# Shaping a minibinder around a methionine on GroES

Near the C-terminal end of GroES, a methionine sits on a strand, its flexible, oily side chain surrounded by a surface rich in charges. Our target is this co-chaperonin from Thioalkalivibrio sulfidiphilus, and our binder is a helical protein of 90 residues.

Target sequence: MNIRPLHDRVIIKRMEEERTTAGGIVIPDSATEKPVRGEVIAVGKGKILENGEVRALDVKVGDKVLFGKYSGTEIKVDGQEVLVMREEDIMGVLEG

Starting binder: SKIREILEVLKELIEAAKKYDPDIAEAMRYVRRKLKEAYEGGKDEDIDYYLKKLKKFLKYAKKANVPEIRSLAIRLQKLVDEEEERRRNQ

Here is the predicted structure of the unmutated complex.
Amino acid sequence: MNIRPLHDRVIIKRMEEERTTAGGIVIPDSATEKPVRGEVIAVGKGKILENGEVRALDVKVGDKVLFGKYSGTEIKVDGQEVLVMREEDIMGVLEG
Amino acid sequence: SKIREILEVLKELIEAAKKYDPDIAEAMRYVRRKLKEAYEGGKDEDIDYYLKKLKKFLKYAKKANVPEIRSLAIRLQKLVDEEEERRRNQ
Repeated sequence: MNIRPLHDRVIIKRMEEERTTAGGIVIPDSATEKPVRGEVIAVGKGKILENGEVRALDVKVGDKVLFGKYSGTEIKVDGQEVLVMREEDIMGVLEG
Repeated sequence: SKIREILEVLKELIEAAKKYDPDIAEAMRYVRRKLKEAYEGGKDEDIDYYLKKLKKFLKYAKKANVPEIRSLAIRLQKLVDEEEERRRNQ
């Protein structure tokens, strides 16, 4: 991916929701606000604090994460649609 | 402080949520672990950070169609508000 997020920004690829079998298809969410999954594909170097220090981000490339459906800004990089958001918009890491 | 109570009620909420939304429950477990680590390490800025993340889940959980989850989320929200008030007054 040819993009470098700055500071506390993170690049996330939205993951398609898993569906059941063809006979028991999970209906795509109607206009709900249910959180969605993504994969972290790039991270900034950290949040710059008011004292000038840099706090490292709590997520890393490869993490599976949960975030609000309407969080972040959708952009296109090298033909790929990705989300840019701040780490604070990530609700949590799915650790298995 | 209310952090120990928050951790206990959050544990109950996580267990109740598992059978309805495993992803939400797993993400809340992550936040609980980080909040506990921050509390035990005395890292006030990290405590505030993970309380904010917890509130994002509570916004969702208070809308749940499951009375147990709504009730726990409301109770947990009250504890978080009280703790944030206490921390502002230090």

The methionine is the target's M91. The binder's second helix lies along the target's L66 and the stretch from G92 to G96, while its third helix faces M91 and the acidic turn from E87 to D89. Each mutant is built on the current lead, meaning the best design so far, and compared with it. All structures and effects on binding are computed, not measured, with a model scoring each interface.

## The strand around M91

The first mutant combines E26K, V31M and F57M, and scores about level with the starting design. The binder's K26 still touches the target's L94 but gives up the glutamate's hydrogen bonds to the backbone of E95 and G96. Both new methionines rest against the target's M91. Gains and losses may cancel, and the lead is unchanged.

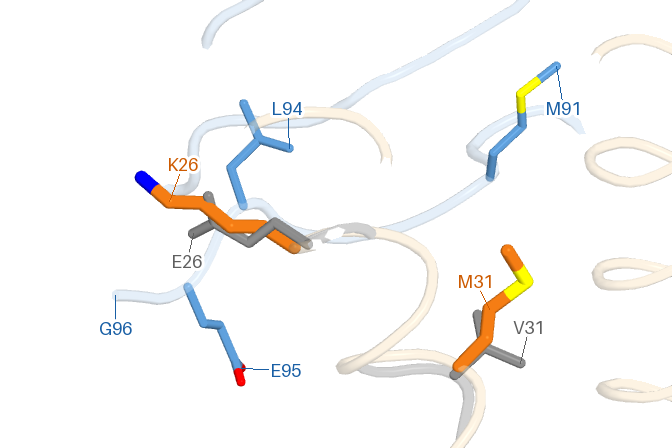
E26K and V31M near the target's M91, L94, E95 and G96, with old side chains in gray, new ones in orange and target residues in blue. These views use one predicted model apiece and draw its polar contacts as dashes; some don't hold up in repeat predictions, and the text doesn't count them.

K56R also scores on a par with the lead. Like the lysine, the arginine lies against the target's M91, and it adds hydrogen bonds to the backbone of E88 and D89. These bring no clear predicted benefit, perhaps because water serves those groups equally well.

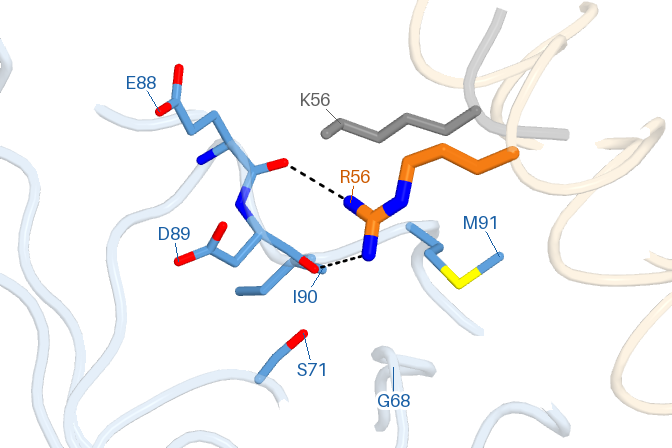
K56R beside the target's E88, D89 and M91.

Y30F with K53Y scores far below the lead, and the model cannot place the binder reliably. Phenylalanine lacks the hydroxyl that Y30 offers to the target's D58, and tyrosine replaces a lysine that hydrogen bonds to the backbone of E87 and I90. Either change could be responsible.

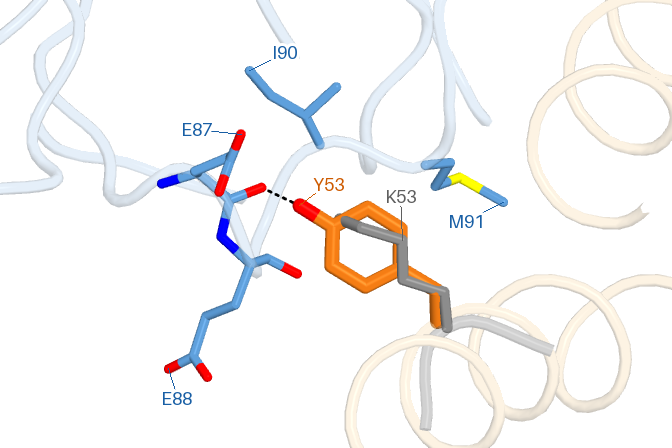
K53Y by the target's E87, E88, I90 and M91.

K34Y with K56V likewise scores far below the lead, with no dependable binding geometry. The binder's K34 normally forms a salt bridge with the target's D58, which tyrosine cannot do. Valine is short and less suited to a helix, so it may also cover M91 poorly.

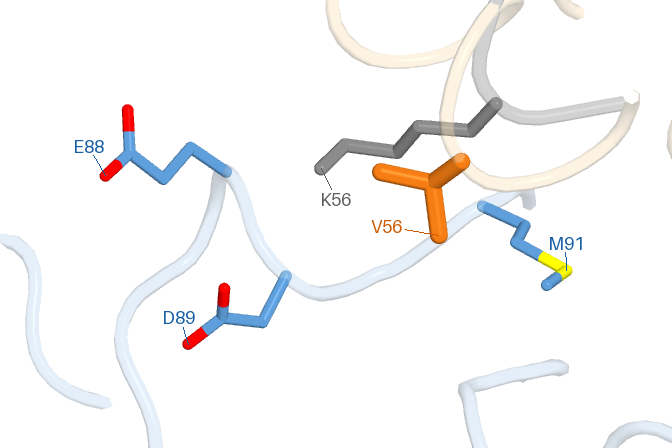
K56V next to the target's E88, D89 and M91.

Y30A with E45D falls far below the lead too, leaving the binder's placement uncertain. Alanine removes a ring that lies across the target's G92, V93 and E95. The binder's E45 only grazes R55, making the missing ring the likelier cause, though this pair alone cannot establish that.

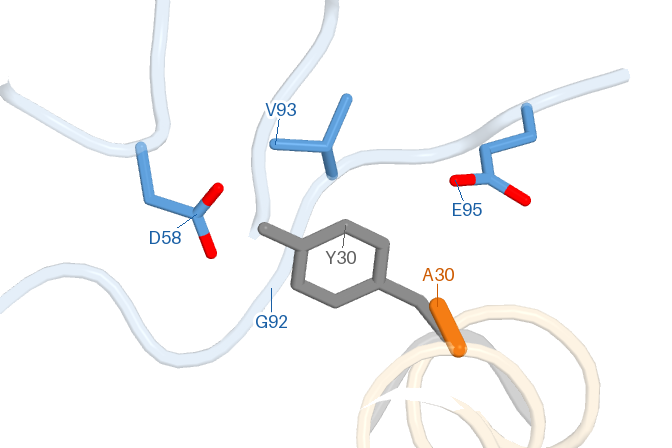
Y30A over the target's D58, G92, V93 and E95.

F57L scores above the starting design and becomes the current lead. Both side chains pack against the target's M91, and the smaller leucine may fit the methionine more comfortably. The contacts do not explain the gain, however: elsewhere, the binder's D23 loses touch with L94, and its A27 with G92.

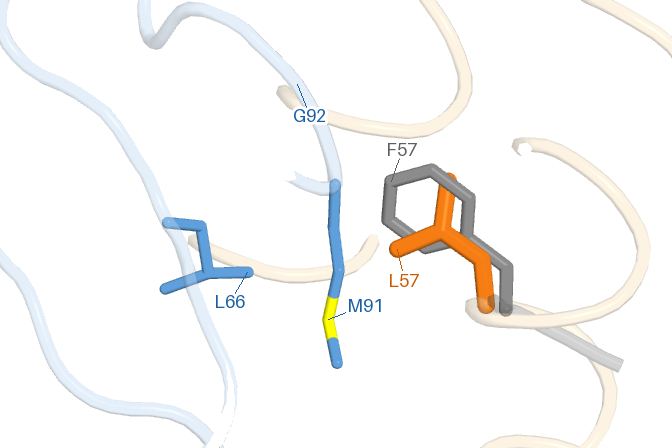
F57L near the target's L66, M91 and G92.

## The loop and the start of helix 2

N65K scores level with the new lead and is not kept. Neither asparagine nor lysine makes a lasting contact with the target from this binder loop, so the added charge appears to have no partner.

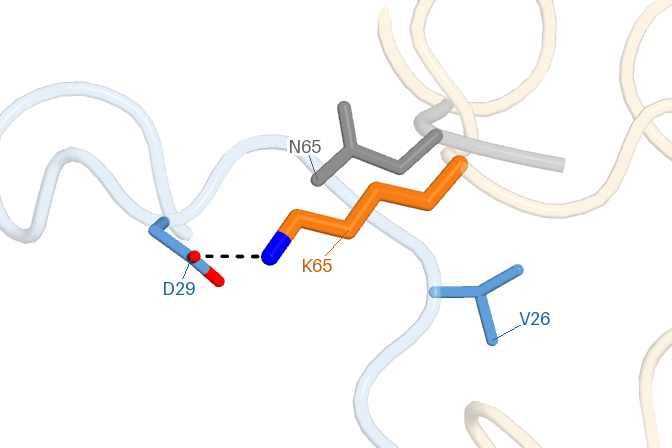
N65K with the target's V26 and D29.

Together, D23N, E26A and K56N score below the lead. N23 still touches the target's R37, but a neutral amide cannot preserve the salt bridge. A26 meets L94 instead of G96, while N56 leaves M91 and only brushes E88. Lost charge pairing and thinner coverage of the methionine are both plausible costs.

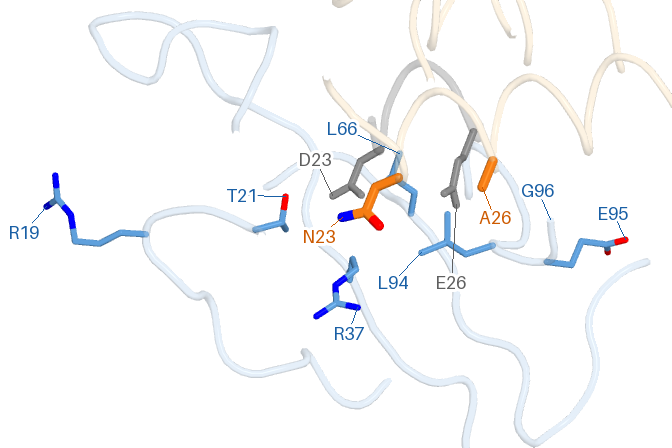
D23N and E26A near the target's R37, L66, L94 and G96.

The combination of Y20L, V31L and K34N scores far below the lead and yields no trustworthy complex. In the lead, the binder's Y20 has no steady contact and V31 hardly reaches M91, whereas K34 pairs with the target's D58. Losing that lysine again accompanies a steep drop, although other substitutions cloud both cases.

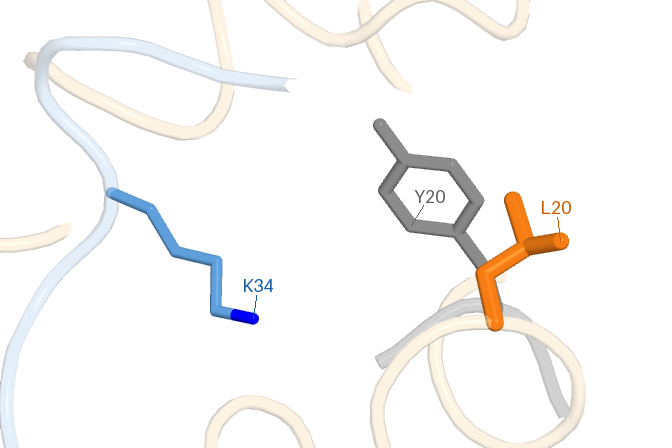
Y20L near the target's K34.

## Along helix 3

Y50Q, K53L and L57I together score far below the lead, with no convincing placement. The mutant replaces the tyrosine that hydrogen bonds to the target's D58 and removes the amine that reaches the backbone of E87 and I90. It also puts a side chain that branches close to the backbone beside M91. Their separate costs are unknown.

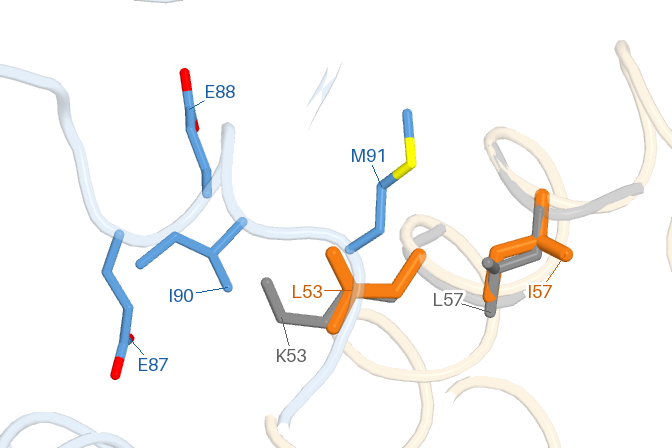
K53L and L57I, laid onto the earlier design's pose, near the target's E87, I90 and M91.

D44K scores about the same as the lead, which stays in place. This binder position has no stable target contact with either residue, which probably explains why even a charge reversal is tolerated.

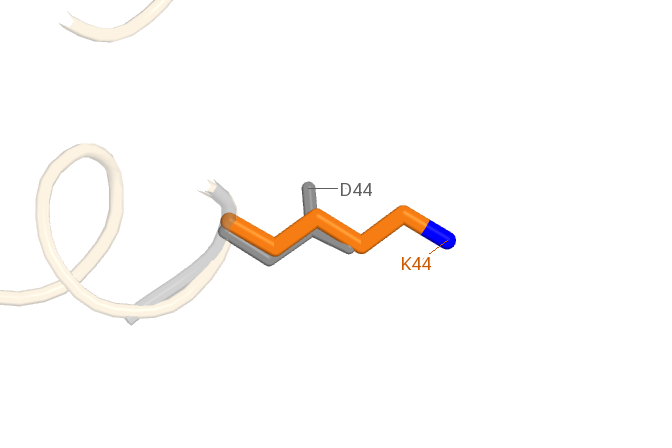
D44K, with no target residue close enough to be drawn.

E45D on its own also ties with the lead. The glutamate skims the target's L49 and R55, and the shorter aspartate loses those contacts at no evident cost. Although the lead now carries L57, this points to Y30A as the cause of the earlier pair's fall.

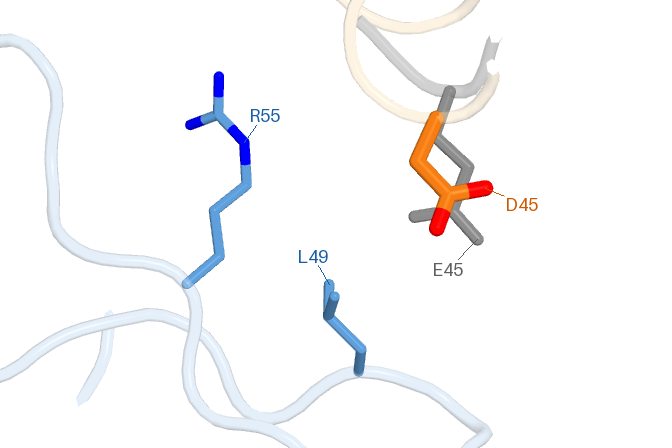
E45D near the target's L49 and R55.

## The patch around P35 and R37

D21S, D23K and E26K jointly score far below the lead. The binder loses the salt bridges from D21 to the target's K34 and from D23 to R37, and K23 now places a positive charge against that arginine. New contacts with the target's I25, V26 and E33 do not compensate. E26K appeared earlier in a neutral mutant, so suspicion falls mainly on the lost aspartates.

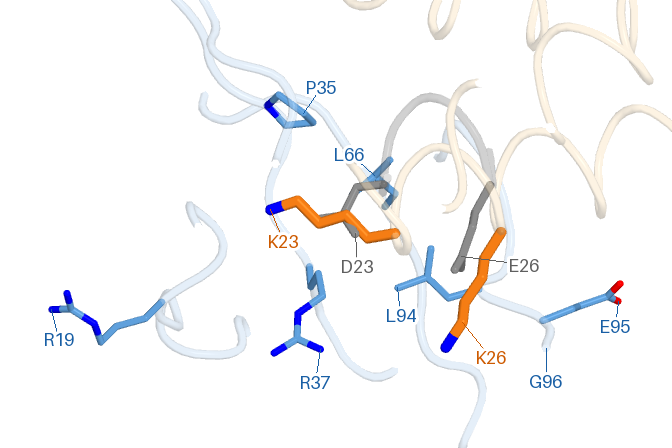
D23K and E26K by the target's P35, R37, L66 and L94.

I24A alone scores far below the lead, and the binder no longer docks convincingly. The isoleucine packs against the target's P35, whose ring offers a small nonpolar surface among charged residues. Alanine probably cannot reach it, and may also weaken the binder's own packing.

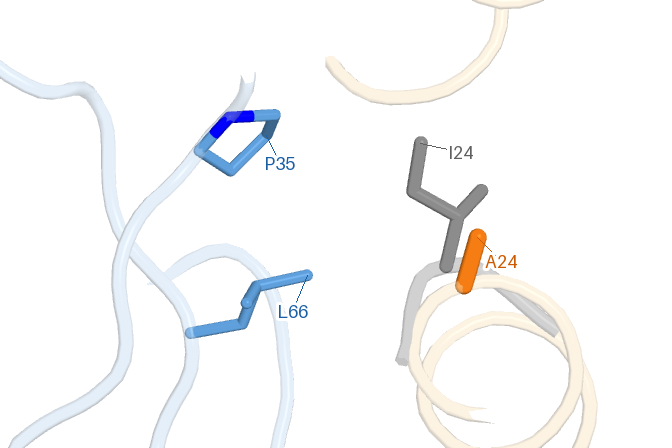
I24A, laid onto the earlier design's pose, near the target's P35 and L66.

## From the acidic turn to D58 and L66

E40K, Y49I and K56M together score far above the lead, and all three are carried forward. The binder's I49 trades the tyrosine's hydrogen bond to E87 for packing against R55. M56 gives up a backbone hydrogen bond to E88 and lies against D89 and M91, where a flexible nonpolar chain should suit the target's methionine. Position 40 has no steady contact before or after, though its charge could act at a distance. No mutant separates these contributions.

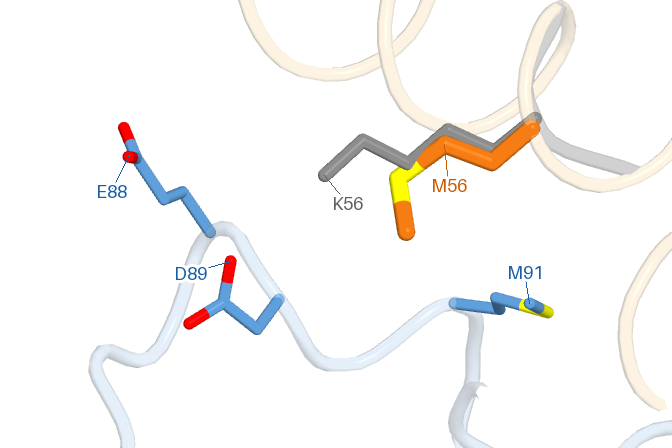
K56M against the target's E88, D89 and M91.

Y50E scores far below this lead, and the model finds no reliable arrangement. The tyrosine hydrogen bonds to the target's D58. Glutamate removes that donor and its ring, and would bring a negative charge toward the aspartate, a likely source of repulsion.

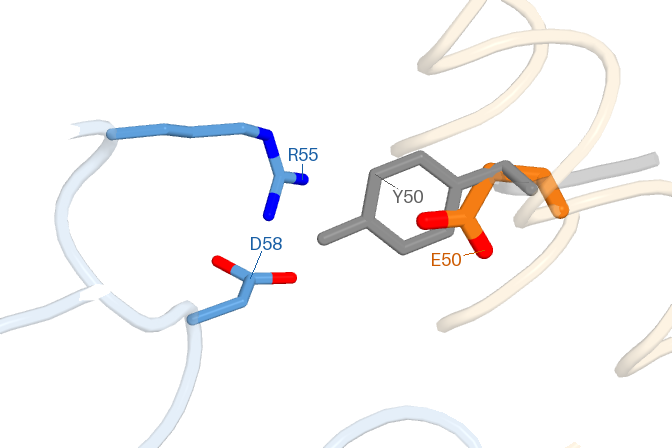
Y50E near the target's R55 and D58.

Y30W with A64S scores above the lead and replaces it. Tryptophan loses the tyrosine's hydrogen bond to the backbone of the target's D58, but packs on that residue while still covering G92, V93 and E95. The binder's Y50 also gains a hydrogen bond to R55 and packs against D58. Position 64 has no steady contact, so the broader ring is the likelier contributor, though it is not tested alone. A hydroxyl at position 30 is evidently dispensable in this setting.

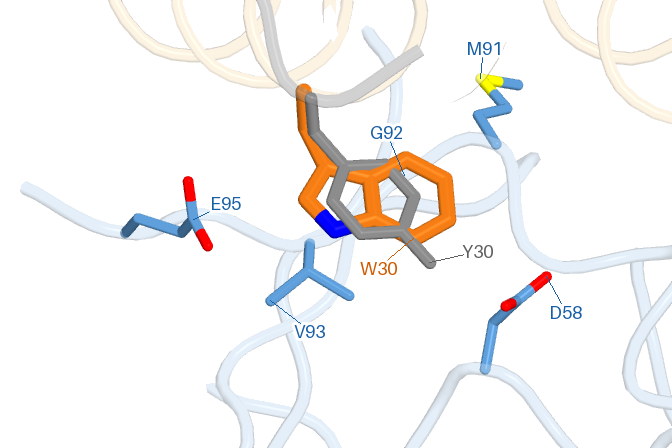
Y30W across the target's D58, G92, V93 and E95.

A27F scores below the lead. Where alanine touches only the target's L66, phenylalanine reaches K64 through L66 and G92 through L94. Yet the binder shifts, pulling its I24 off P35 and its D23 off L66. The ring seems to act as a wedge, adding contacts at the expense of the overall fit.

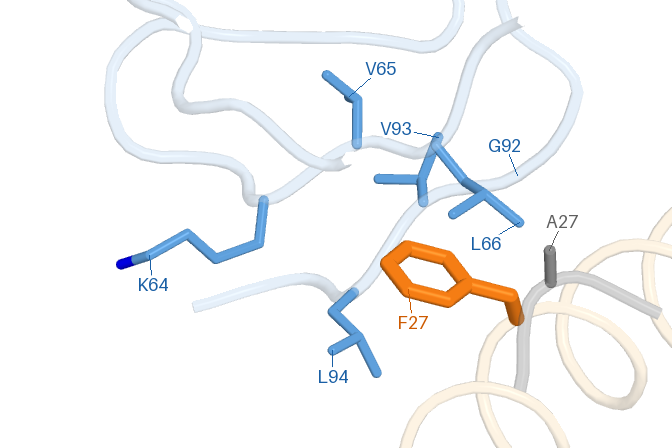
A27F against the target's V65, L66, G92 and L94.

## The complete interface

The best design carries Y30W, E40K, Y49I, K56M, F57L and A64S. It scores far above the start, and its modelled interface is confident, although real binding remains untested.

Final binder: SKIREILEVLKELIEAAKKYDPDIAEAMRWVRRKLKEAYKGGKDEDIDIYLKKLKMLLKYAKKSNVPEIRSLAIRLQKLVDEEEERRRNQ

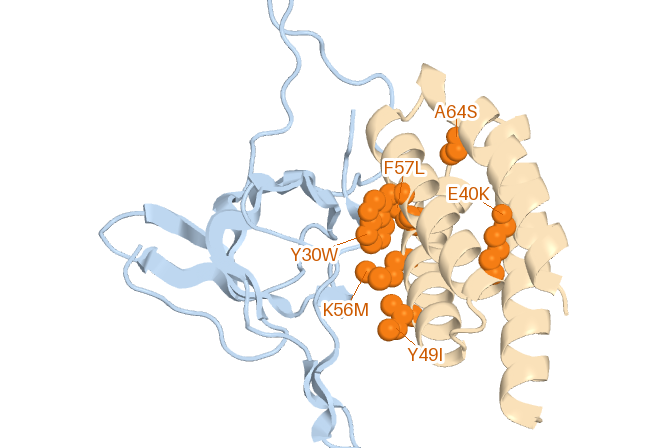
The whole final complex, with the target in pale blue, the binder in pale orange and side chains that differ from the start as orange spheres.

The predictions favor nonpolar cover for the target's M91, with leucine at binder position 57 and, less certainly, methionine at 56. They favor a broad aromatic ring at 30 over G92 and V93, a substantial hydrophobe such as isoleucine at 24 against P35, and a small residue at 27 beside L66. Isoleucine at 49 fits against R55, though its individual value is unknown.

Around this core, the favored polar partners are the binder's Y50 and K34 for the target's D58, K53 for the backbone of E87 and I90, and D23 for R37. Only Y50 among these is tested alone. The binder's R33 and D46 keep their untested salt bridges to E95 and R55, while positions 44, 45 and 65 tolerate the substitutions tried.

For predicted binding, avoid trimming positions 24 or 30 to alanine, crowding 27 with a ring, or facing the target's D58 with an acid or its R37 with a lysine.